User: A lone histidine sits among the many hydrophobic residues of this site on a DegV family protein from Bacilli. What does a 64-residue minibinder need there?

Target: MKKKIAFVTDSTAYLPQELRAHPDVYVVPIVVISEDKEYEDGIDLSSDQLYEMIRNNKEVPKTSQPSVGKFQKLYEDLKQDYDQAIAIHVSSKLSGTYASSMSGKDQADFNVEVIDSLSISYAITALINKGLELVNLSEDVNVKVIADQLRDEITKSKNFILVGHLEQLYKGGRMSGVQFLLGNVLQIKPILSINAEGELGMLERIRSEKKAISKIIELLKQTNQENGLKKIEIMHGNVEEKASQLEQVIKKSVPNVDIVIGEISSSLAVHAGEGTLAVFCQTIE

Starting binder: MRDLTDAEWADINEAIERFMEAFRRDHPGEDPEDFEFDDFSPAVQNAIYRIKLVMLQHMLRSDR

Model: Comparing each mutant with the best design so far gives some clues. All structures and outcomes here are computed predictions, with no measured affinity behind them.

User: What happens with isoleucine in place of the binder's Phe37 and phenylalanine in place of its Tyr49?

Model: The prediction is about level, so the starting design stays. In helix 2, Phe49 keeps tyrosine's packing against target Ile188, Pro190, Met202, Arg205 and Ile206 and adds Arg207, but loses the hydrogen bond to Ile206's backbone. In the loop, Ile37 retains target Arg207 while giving up Asn184 and Ile188.

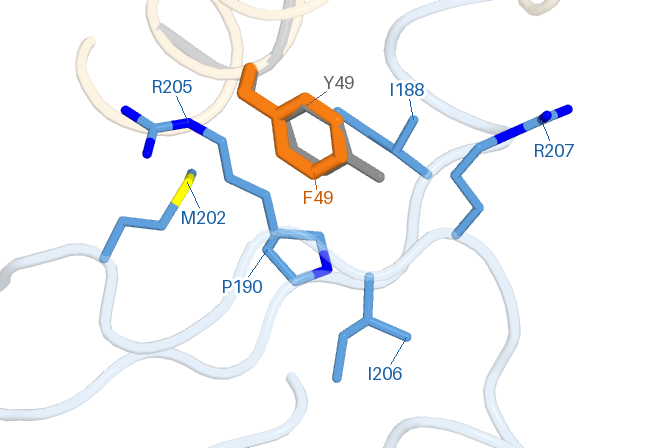
Phenylalanine (orange) in place of Tyr49 (gray), with target residues including Ile188, Pro190 and Ile206 in blue. In every panel, a dashed line is a polar contact in that particular model; only those that persist from model to model count as bonds in the text.

User: And methionine in place of Leu53?

Model: This mutant comes out behind in the prediction. Leu53, in helix 2, rests against target Leu200, Gly201 and Met202. Methionine yields no reliable pose, so it is only an inference that branched leucine fits better than a flexible chain.

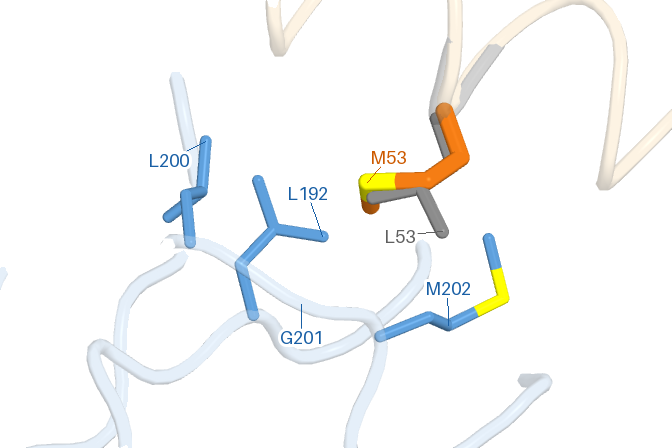
Methionine in place of Leu53, near target Leu200, Gly201 and Met202.

User: What about glutamate in place of Asp3 with glutamine in place of Phe37?

Model: The modelled interaction gets much weaker. Of these loop residues, Asp3 only grazes target Lys62, while Phe37 lies against target Asn184, Ile188 and Arg207. Neither replacement can be placed confidently. Losing hydrophobic packing may matter, but the two effects cannot be separated.

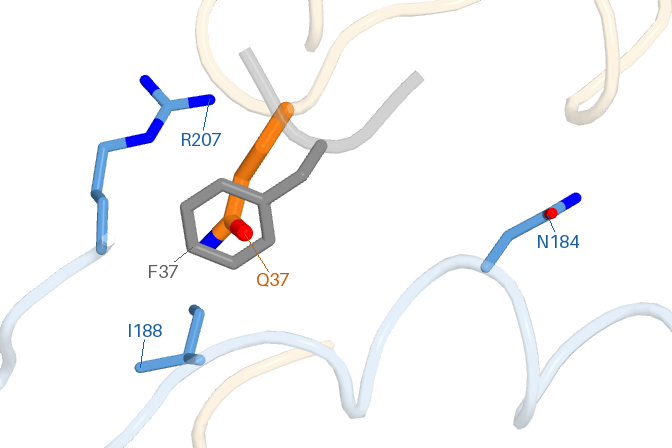
Glutamine in place of Phe37, near target Asn184, Ile188 and Arg207.

User: How does asparagine in place of Ser62 fare?

Model: Predicted binding is essentially unchanged, and the mutation is not kept. Either loop residue makes a backbone hydrogen bond with target Leu94 and also bonds to Ser95. Asparagine adds packing on Ser95, and binder Arg61 bonds to target Ser92's backbone, but binder Arg2 and Phe37 lose touch with target Lys62 and Asn184, respectively.

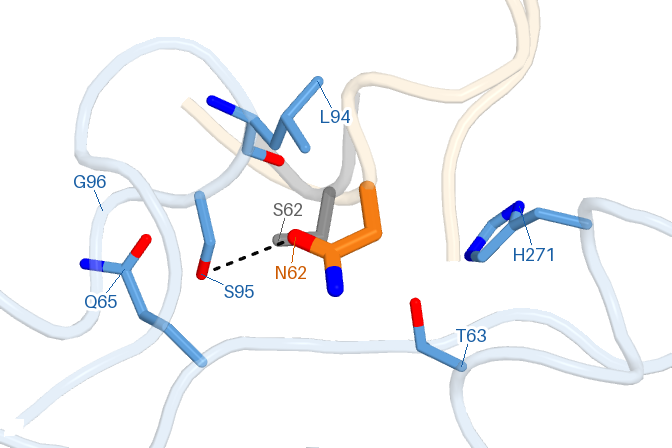
Asparagine in place of Ser62, near target Leu94, Ser95 and Gly96.

User: And phenylalanine in place of Met20?

Model: It roughly ties in the prediction, so Met20 stays. This helix 1 methionine just brushes target Phe180. The ring packs against both Val178 and Phe180, and binder Ile51 picks up target Val185, yet these extra contacts bring no evident benefit.

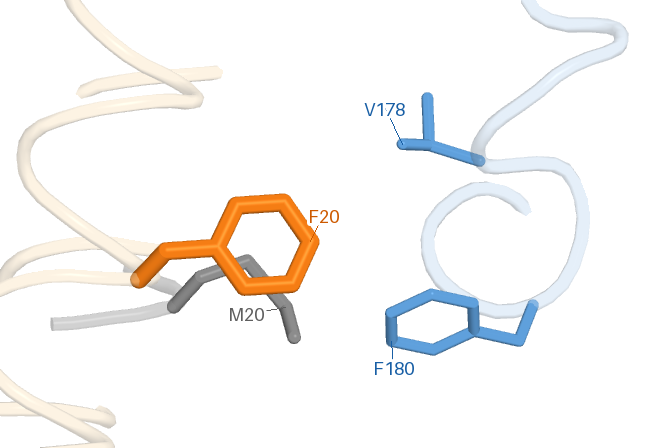
Phenylalanine in place of Met20, near target Val178 and Phe180.

User: What does valine in place of Tyr49 do?

Model: It falls far behind in the prediction. Tyrosine spans the target patch around Ile188, Pro190 and Met202. Valine is probably too short to cover it, though there is no dependable pose to confirm that.

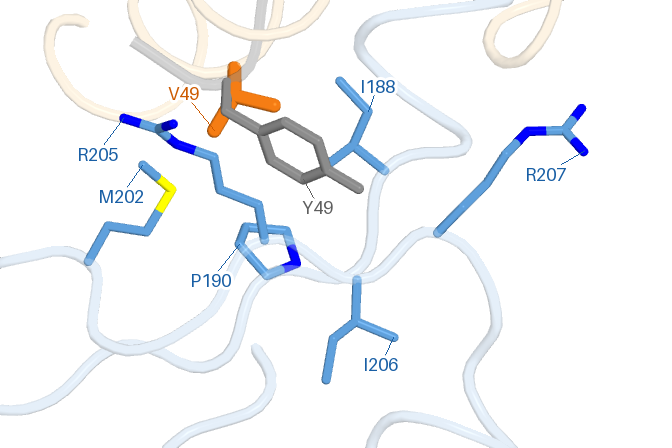
Valine in place of Tyr49, near target Ile188, Pro190 and Met202.

User: What about glutamine in place of Leu60?

Model: The modelled interaction gets weaker. Leu60, in helix 2, contacts target Leu200 and His271. Glutamine's placement is uncertain, but a polar amide plausibly suits this largely hydrophobic spot less well.

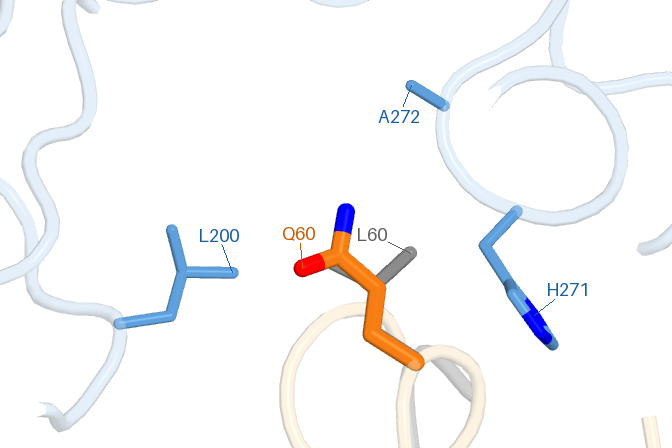
Glutamine in place of Leu60, near target Leu200, His271 and Ala272.

User: And methionine in place of Tyr49?

Model: The prediction puts it far behind, with no trustworthy pose. Methionine is hydrophobic and longer than valine, yet neither substitutes for tyrosine on the patch around target Pro190. Since phenylalanine is tolerated, a flat aromatic ring seems to be what counts.

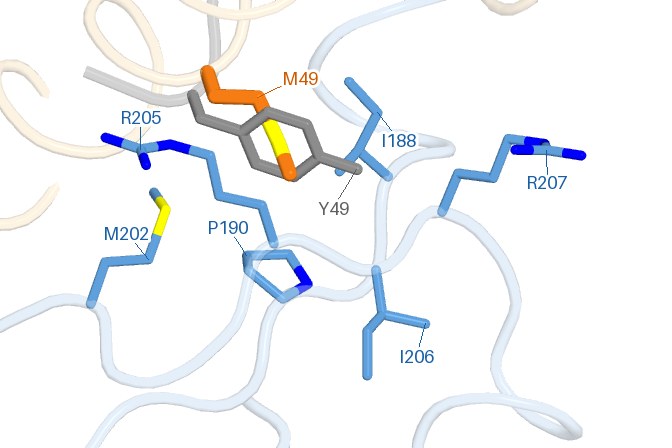
Methionine in place of Tyr49, near target Pro190, Met202 and Arg205.

User: What happens with glutamine in place of Phe37 plus tryptophan in place of Lys52?

Model: The modelled interaction becomes much weaker. Lys52, in helix 2, hydrogen-bonds to the backbones of target Val185 and Ile188 and packs against both and Pro190. Tryptophan lacks lysine's flexible reach, and glutamine removes the ring beside target Ile188 and Arg207. The new contacts are uncertain, and either mutation could be responsible.

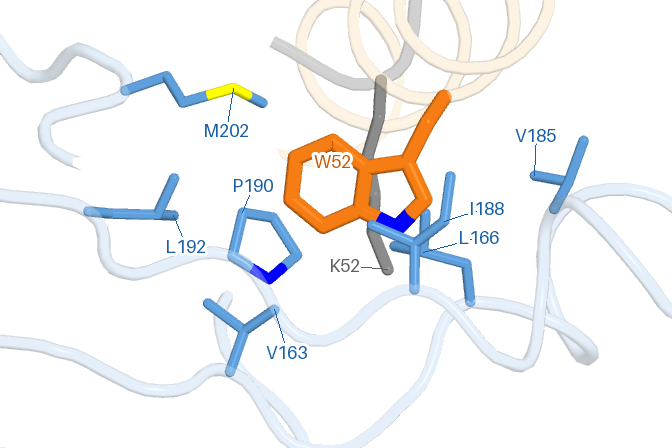
Tryptophan in place of Lys52, near target Val185, Ile188 and Pro190.

User: And alanine in place of Lys52, on its own?

Model: That mutant comes out behind in the prediction. Its pose is unresolved, but alanine has neither the amine to bond with the target backbone at Val185 and Ile188 nor the long chain to pack there, which likely explains the loss.

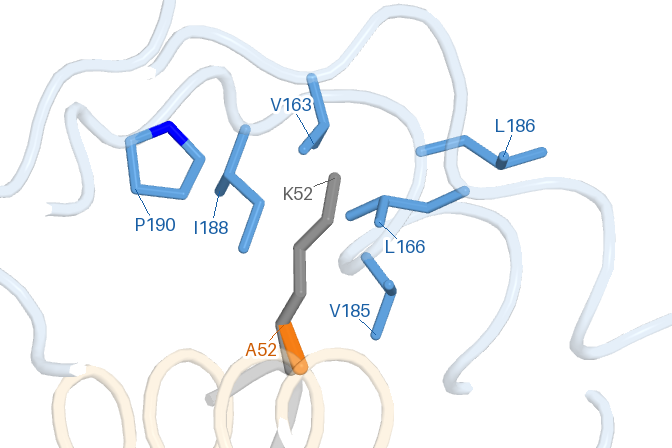
Alanine in place of Lys52, near target Val185, Leu186 and Ile188.

User: How about tyrosine in place of Arg2?

Model: It comes out ahead in the prediction and replaces the start as the best design so far. In the binder's opening loop, arginine leans on target Lys62. Tyrosine instead meets target Val60 and Leu169 and hydrogen-bonds to Val270's backbone. A ring with a polar tip probably suits this area better than a positive charge beside a lysine.

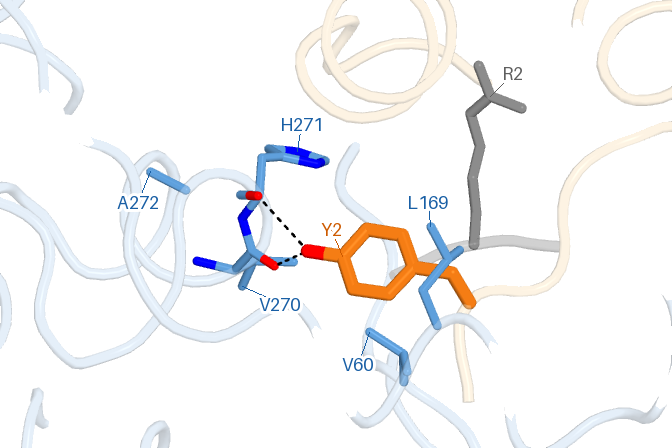
Tyrosine in place of Arg2, with the old binder laid onto the new pose, near target Val60, Leu169 and Val270.

User: With Tyr2 kept, what does tryptophan in place of Leu60 do?

Model: The modelled interaction gets stronger, and Trp60 is carried forward. Leucine here touches target Leu200, His271 and Ala272. Tryptophan keeps these, reaches Leu94, Ile120 and Ile161, and hydrogen-bonds to His271's backbone. Filling this pocket appears to outweigh losses elsewhere: binder Leu53 leaves target Leu200, binder Met59 leaves target Leu169, and binder Ser62 loses its bond to target Ser95.

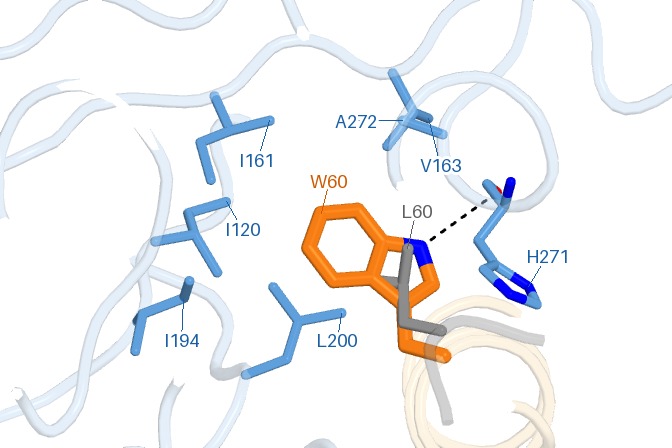
Tryptophan in place of Leu60, near target Ile120, Ile161, Leu200 and His271.

User: What about methionine in place of Trp60 with glutamine in place of Arg64?

Model: The pair lands behind in the prediction and is dropped. Met60 retains only target His271 and Ala272, without the hydrogen bond. At the binder's tail, position 64 trades a glancing contact with target Gln65 for one with Thr63. The emptier pocket is the likelier cause, though neither mutation is isolated.

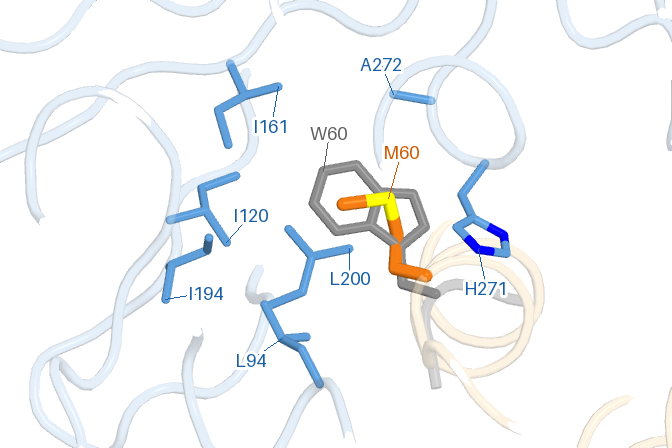
Methionine in place of Trp60, near target Ile120, Leu200, His271 and Ala272.

User: And phenylalanine in place of Tyr49 with aspartate in place of Arg50?

Model: Together they strengthen the modelled interaction, and both are kept. Phe49 preserves the ring's packing but loses hydrogen bonds to the backbones of target Ile206 and Arg207. Next along helix 2, Arg50 has no steady target contact, whereas Asp50 forms a salt bridge with target Arg205. Binder Met59 also regains target Leu169. The opposite charges may well help, but the credit belongs to the pair.

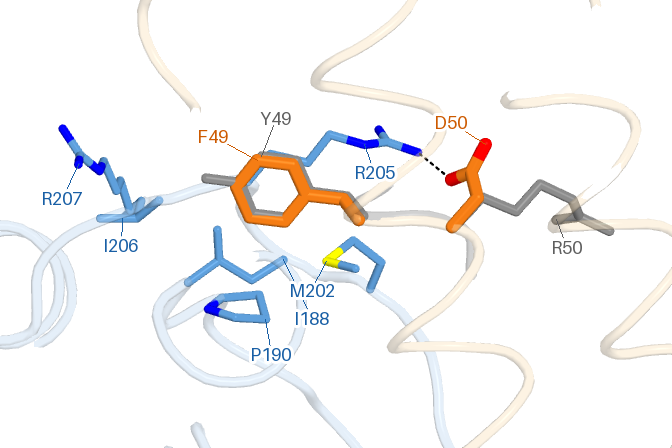
Phenylalanine in place of Tyr49 and aspartate in place of Arg50, near target Pro190, Arg205 and Ile206.

User: Which design is best overall?

Model: The one with Tyr2, Phe49, Asp50 and Trp60, which comes out far ahead of the start in the prediction and has a confidently modelled interface.

Its sequence: MYDLTDAEWADINEAIERFMEAFRRDHPGEDPEDFEFDDFSPAVQNAIFDIKLVMLQHMWRSDR

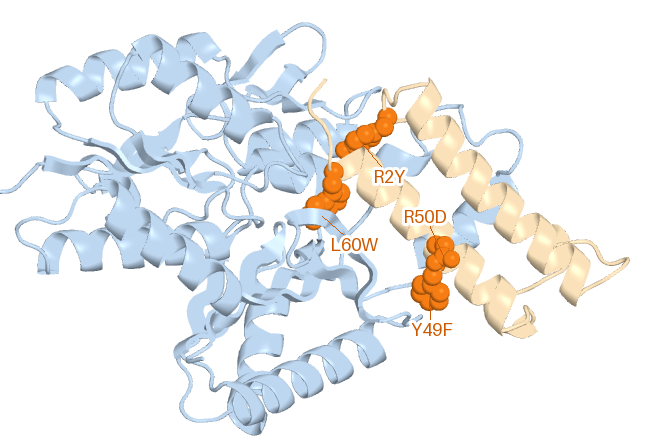
The whole final complex, target pale blue and binder pale orange, with side chains that differ from the start as orange spheres.

User: So what does this target want from a binder?

Model: In helix 2, the predictions favor tryptophan at 60 for the pocket beside target His271, an aromatic ring at 49, lysine at 52 for backbone hydrogen bonds, and leucine at 53. They also favor aspartate at 50 facing target Arg205, at least alongside Phe49, and tyrosine at loop position 2. Binder Trp9, Ile16, Phe19 and Phe37 supply further packing, though none is varied alone.

They disfavor valine or methionine at 49, alanine at 52, methionine at 53 and glutamine at 60. Glutamine at 37, tryptophan at 52 and methionine at 60 are suspect too, though each appears only with another mutation.